Replacements in a minibinder against a DUF4178 domain-containing protein

The target was a DUF4178 domain-containing protein from Pseudomonadota.

Target sequence: MQIVLERGVDDIVFGMTEAELVTLLGEPDKVESDSEYGITRLFYYKRKLVLNIEDSNDSCLGWLEVHNHQARWLGLNPWTLAPDILLARLGHYLHDTYAVDDYGGMESYNFDRYWLELQYVLGDLSAFNFGVTYGADDRPLWPPR

Starting binder sequence: MRRRLTDEETEGFFRRIARASEILRRVRREYRESGFNPIYRRKIIRILQYIQEQIEAFEEASR

In silico complex, binder last:
Amino acid sequence: MQIVLERGVDDIVFGMTEAELVTLLGEPDKVESDSEYGITRLFYYKRKLVLNIEDSNDSCLGWLEVHNHQARWLGLNPWTLAPDILLARLGHYLHDTYAVDDYGGMESYNFDRYWLELQYVLGDLSAFNFGVTYGADDRPLWPPR
Amino acid sequence: MRRRLTDEETEGFFRRIARASEILRRVRREYRESGFNPIYRRKIIRILQYIQEQIEAFEEASR
């Protein structure tokens, strides 16, 4: 499983519709919808992925959560790296710095410009969350398919 | 195998929910002040999911 920032994971690409994702992956194990925030979440338990479809983005995949600790980014496994090493490598790659939110049992490290969040639970990376970036006029920069 | 929550474990759930609620309040303010920048809407959703996860974990552990 390969994480590609700004694009997606493997053949899963930002901008895909729910129908395209179901064709690619099969029926999700669970679907949650939140009409207040206009989001539909598709859960794939074996893949350890959560796919977030956003109504504000023409009901397309806009961001996703990687809970699969076998996933790789640029040939690295983020779950095996020390937190300070992973954060430094991301910072150098993105030419950006992170902000931290401490929830008292989970720490959220955010590279907001790149729509990237790392969730640490008790010092261990739990989830690698990222989405499509936005350009001028707050429109998503959909990667090519 | 079910076991009863300790007072420390129970307090931990409520503390984490309280912290998340504080962060949520700040991020909702930032969302409005930014002219509704989508980054804050995604943050709000993640915070709400975290709160729901803590509530569900507490309910499961309290059975």

All structures and outcomes were computed rather than measured, with the effect of each change inferred from the modelled interface.

1. R42Y with R46T was predicted to destabilize the complex severely. In the binder's second helix, R42 had formed a salt bridge with target E54 and hydrogen bonds to the backbone of target G62 and V132. Binder R46 had paired with target E117. The mutant had no reliable placement, plausibly because neither tyrosine nor threonine supplies the charge those acids favor.

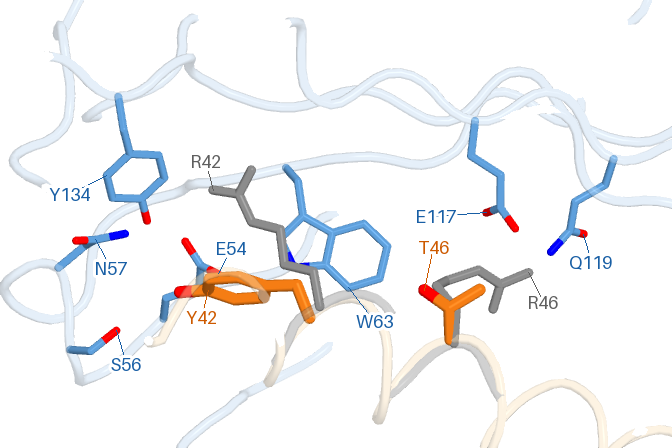
R42Y and R46T laid onto the earlier pose near target E54, W63 and E117, with old side chains gray, new ones orange and target residues blue. Each close-up shows one of several predicted models, with close polar atoms joined by dashes; the text goes by what most predictions agree on, which may be fewer bonds.

2. N37H, in the binder's loop, was predicted to boost binding. The asparagine had made no consistent contact, whereas the histidine grazed target Y134 and D138, and neighboring binder P38 also reached D138. The ring may have helped seat the loop, though the new contacts were light. This mutant became the working design.

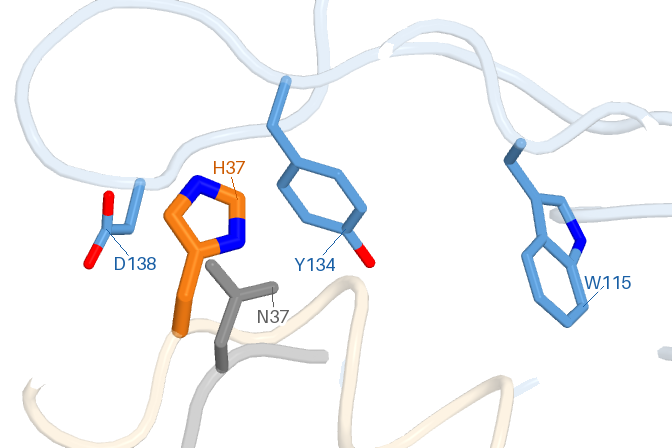
N37H with target W115, Y134 and D138.

3. I23F with Q49R was predicted to diminish binding sharply. In the binder's first helix, F23 lay against target D101 and Y103, as isoleucine had. Binder Q49 had rested on target R41 and W63 and hydrogen-bonded to target N52, but the arginine brought a positive charge close to target R41. Repulsion was a likely contributor, although the bulkier F23 could not be excluded.

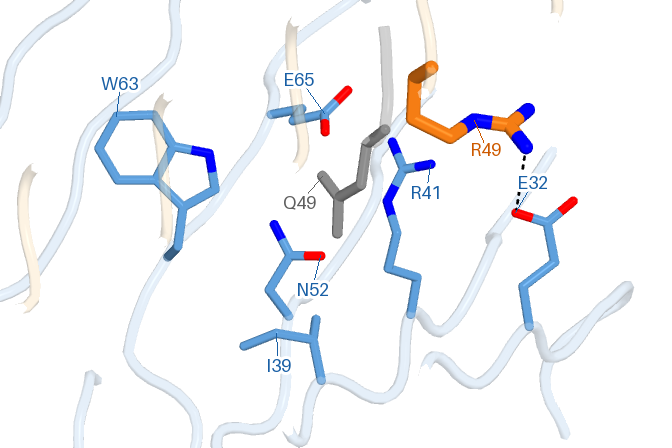
Q49R with target R41, N52 and W63.

4. R41Q with K43D was predicted to be very harmful. Binder R41 had hydrogen-bonded to the backbone of target Y37, while binder K43 had formed salt bridges with target D101 and D112. The mutant could not be positioned with confidence. An aspartate facing two others offered a plausible cause, but it was not tested alone.

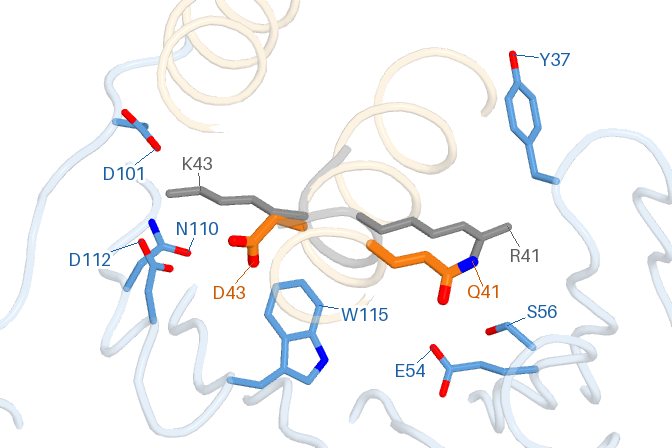
K43D and R41Q laid onto the earlier pose near target Y37, D101 and D112.

5. For I23R with R42I, the prediction was a greatly destabilized complex. Binder I23 had covered target D101 and Y103, and binder R42 had combined its polar bonds with packing against target W63, W115 and Y134. Isoleucine can reproduce neither arginine's reach nor its hydrogen bonds. As in the earlier mutant lacking R42, no dependable binding arrangement emerged.

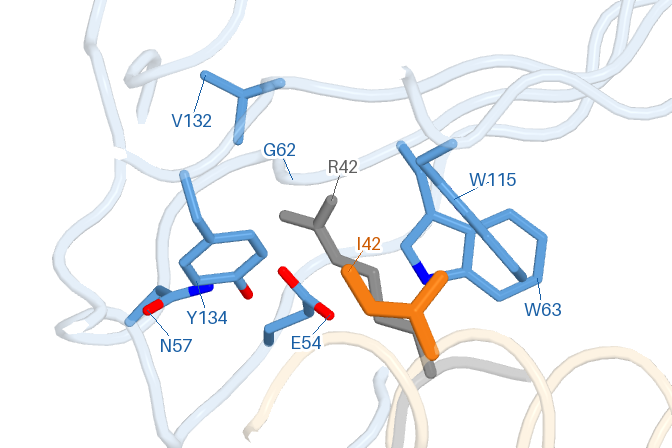
R42I laid onto the earlier pose near target E54, G62, W63 and V132.

6. I23L with R46L was predicted to weaken binding substantially. The binder adopted a different pose, with L23 moving from target D101 and Y103 to M106 and L122. Binder L46 lay against target M106 and Q119, whereas the arginine had bridged to target E65 and E117. Losing that charge may have released the helix from its site.

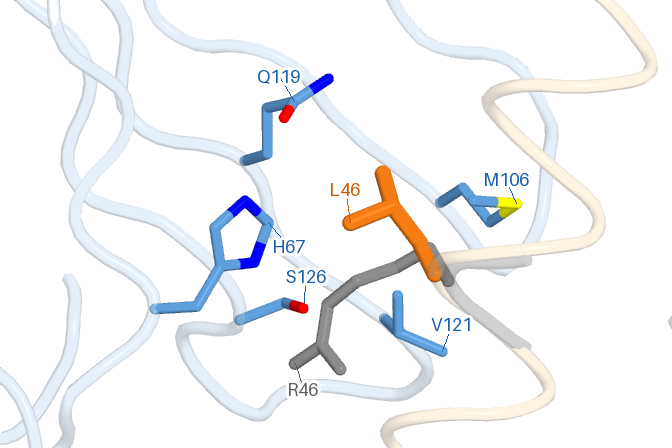
R46L with the old binder laid onto the new pose, near target M106, Q119 and V121.

7. Together, P38Y, Y50L and E53D were predicted to do considerable harm. Binder Y38 kept the proline's partners, target Y134 and D138, and binder L50 kept the tyrosine's, target Y103 and M106. The shorter binder D53 lost the glutamate's salt bridge to target R41. That loss, a smaller surface at position 50 or removal of the rigid proline could each have mattered.

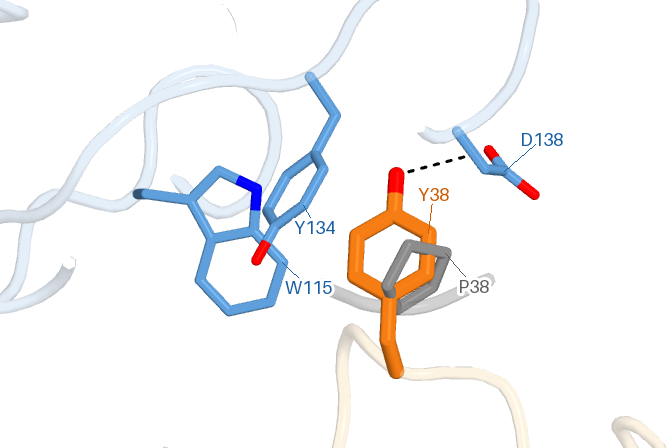
P38Y with target W115, Y134 and D138.

8. R19K, R41E and Q49D were jointly predicted to be harmless, leaving binding about the same. Binder K19 preserved the arginine's salt bridge to target D102. Binder E41 traded a hydrogen bond to the backbone of target Y37 for one to target S56. Binder D49 paired with target R41 but approached the like-charged target E32, so gains and losses may have cancelled. The working design was unchanged.

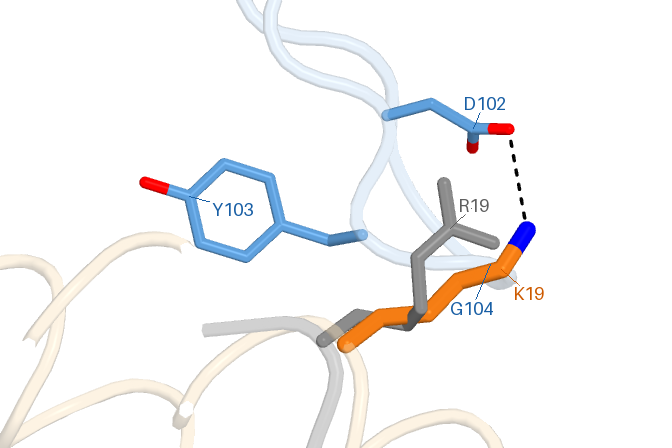
R19K with target D102, Y103 and G104.

9. R19K, Y50W and Q52R in combination were predicted to stabilize the complex. Binder K19 retained the bridge to target D102 and added packing on target G104. Binder W50 set a larger ring against the tyrosine's former partners, target Y103 and M106, and binder R52 bridged to target D34, where glutamine had made no lasting contact. Broader packing may have helped, but no replacement was isolated. All three entered the working design.

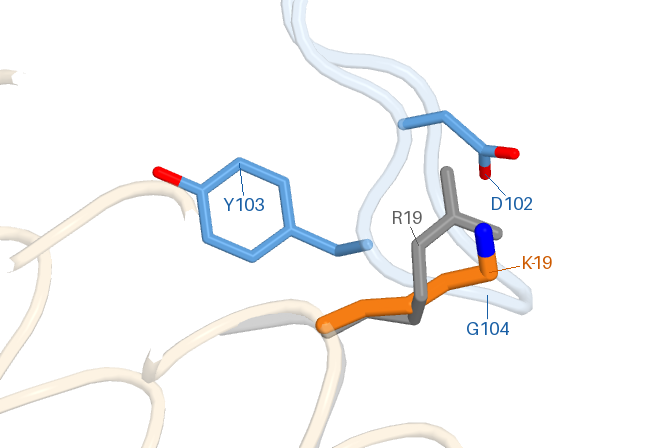
R19K beside target D102, Y103 and G104.

10. I23R with L48T was predicted to diminish binding greatly. Binder R23 gained a salt bridge to target D101 and still touched target Y103, but binder T48 lost the leucine's contact with target Y37. Binder A20 also came away from target Y103. The new charge pair apparently could not make up for poorer hydrophobic packing.

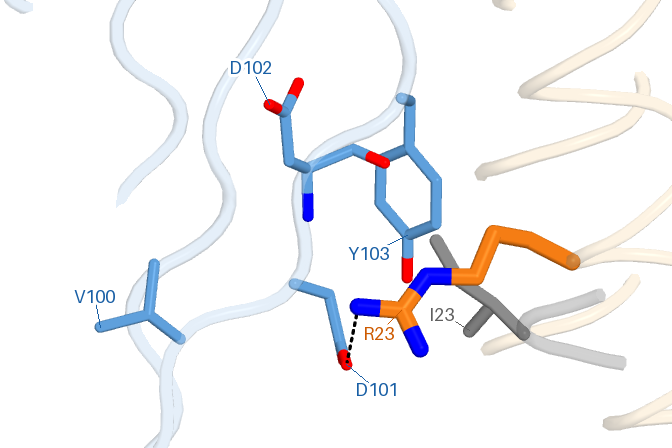
I23R with target D101, D102 and Y103.

11. A much less stable complex was predicted for I23H, L48K and Q49D. Binder H23 stayed against target D101 and Y103, while binder K48 left target Y37 for a salt bridge with target D34. Binder D49 again sat between target R41 and E32. Because Q49D had been tolerated in mutant 8, suspicion fell more on the loss of the two hydrophobic side chains.

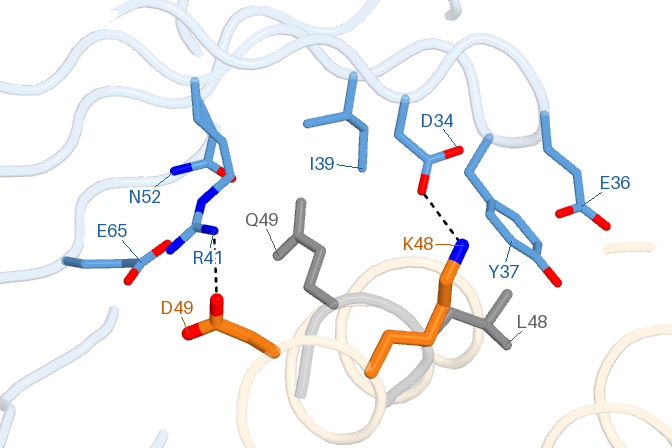
Q49D and L48K with target D34, Y37 and R41.

12. P38F, R46Y and Q49D were predicted to be strongly harmful. Binder F38 kept contact with target Y134 and D138, and binder D49 bridged to target R41. Binder Y46 only brushed target Y103 and E117, giving up the arginine's salt bridge to E117 and its packing on target W63 and W115. This again suggested a need for R46, although the phenylalanine may have added to the cost.

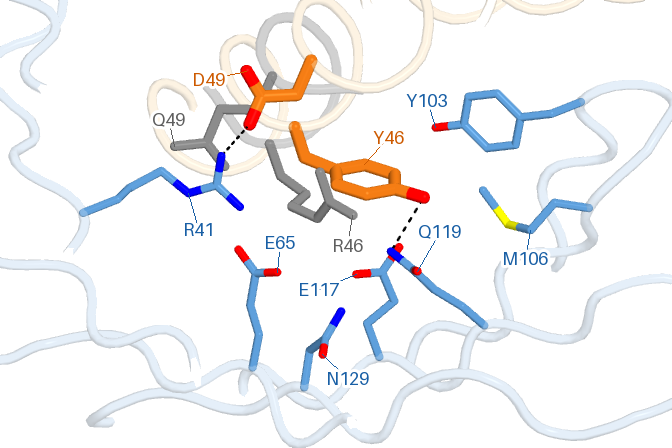
R46Y and Q49D with target R41, Y103 and E117.

13. On its own, R41E was predicted to diminish binding. The glutamate lost the arginine's hydrogen bond to the backbone of target Y37 and scarcely reached target S56. Binder K43 also lost its bridge to target D101. An acid may be a poor match for this largely acidic surface, with its cost perhaps masked by the surrounding sequence in mutant 8.

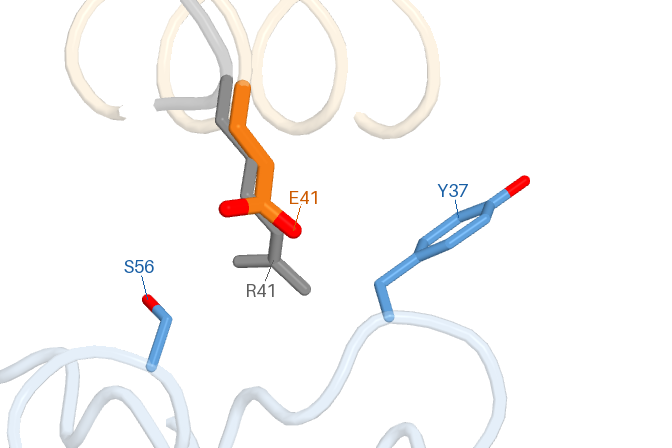
R41E with target Y37 and S56.

14. I39G with R41L was predicted to be helpful. Binder I39 had leaned on target W115, whereas glycine only skimmed W115 and Y134. Binder L41 gave up the backbone hydrogen bond and lightly touched target Y37 and S56. Meanwhile, binder H37 gained packing on target W115 and D138, suggesting that removing bulk let the loop settle differently. The pair was carried forward, with their separate contributions unresolved.

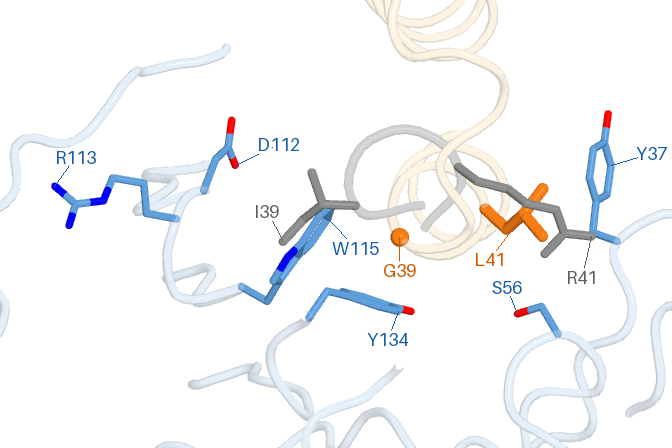
I39G and R41L with target Y37, S56, W115 and Y134.

15. R52E was predicted to leave binding essentially unchanged and was not kept. Binder R52 by now bridged to target E32 while lying near the positive target R41, and the glutamate made no persistent contact. Attraction and repulsion may have been removed together, which suggested that this position contributed little overall.

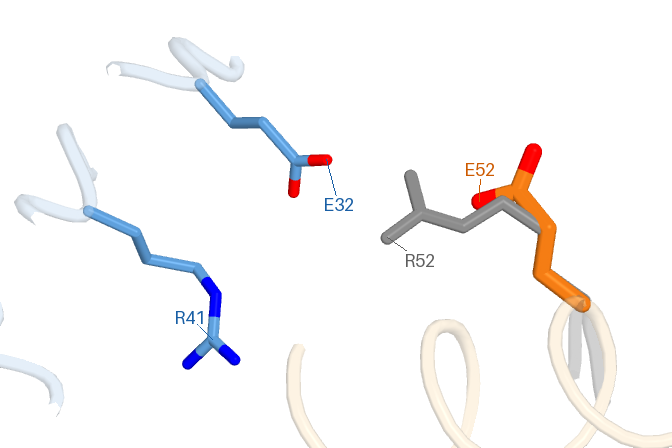
R52E with target E32 and R41.

16. The prediction for R16K, in the first helix, was neutral. Lysine rested against target G104 just as arginine had, so this contact seemed not to need arginine's guanidinium group. The working design retained R16.

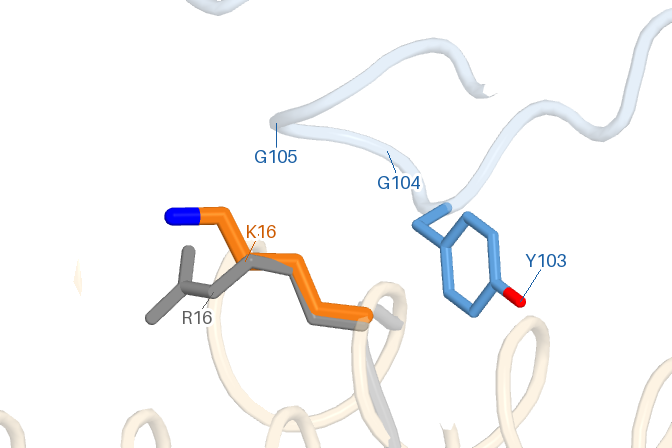
R16K with target Y103, G104 and G105.

17. G39S was predicted to destabilize the complex. Serine packed more fully against target W115 and Y134 than glycine had, but binder H37 lost W115 and binder P38 lost Y134. Even a small side chain may have displaced its neighbors, or the backbone here may have favored glycine's flexibility. Glycine was retained.

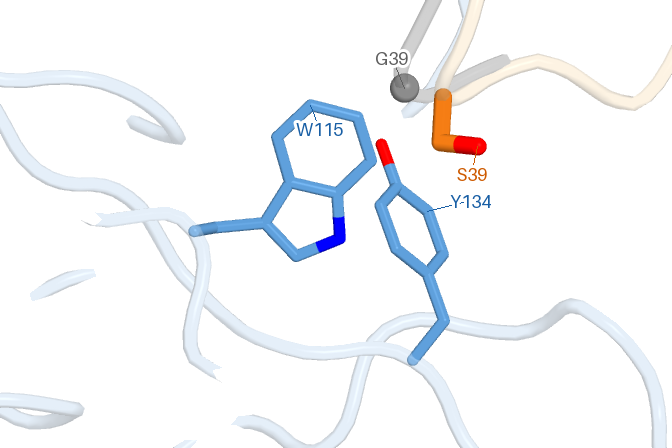
G39S with target W115 and Y134.

The best design overall was mutant 14, carrying R19K, N37H, I39G, R41L, Y50W and Q52R. Its interface was modelled with confidence, and it was predicted to bind far better than the starting binder.

Final binder sequence: MRRRLTDEETEGFFRRIAKASEILRRVRREYRESGFHPGYLRKIIRILQWIREQIEAFEEASR

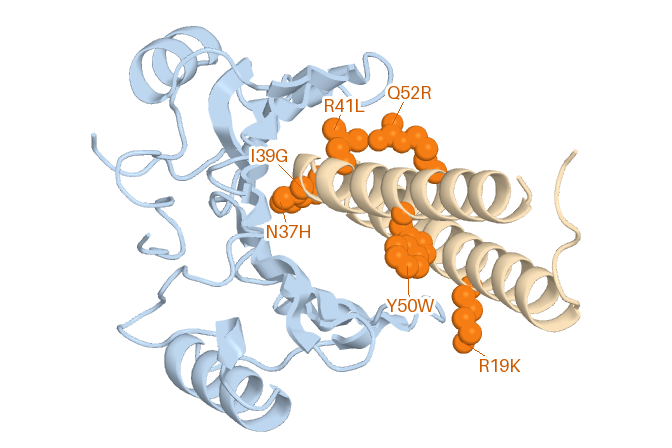
The final complex, with the target pale blue, the binder pale orange and the side chains that differ from the start as orange spheres.

The predictions favored a positively charged second helix on the binder, with R42 reaching target E54 and the backbone of G62 and V132, K43 meeting target D112, and R46 meeting target E65 and E117. Hydrophobic packing flanked these charges: binder I23 and an aromatic residue at 50 lay on target Y103, and binder L48 on target Y37. Every mutant altering binder position 23, 42, 43, 46 or 48 fared much worse, though always with other replacements present.

Near target W115, Y134 and D138, the predictions favored binder H37, P38 and G39, with the glycine accompanied by L41. Either lysine or arginine suited binder positions 16 and 19, and position 52 tolerated either charge. The changes to avoid were removing the central positive charges, trading hydrophobic packing for extra salt bridges, placing serine at binder position 39 or glutamate alone at 41, and probably pointing an arginine from binder position 49 toward target R41.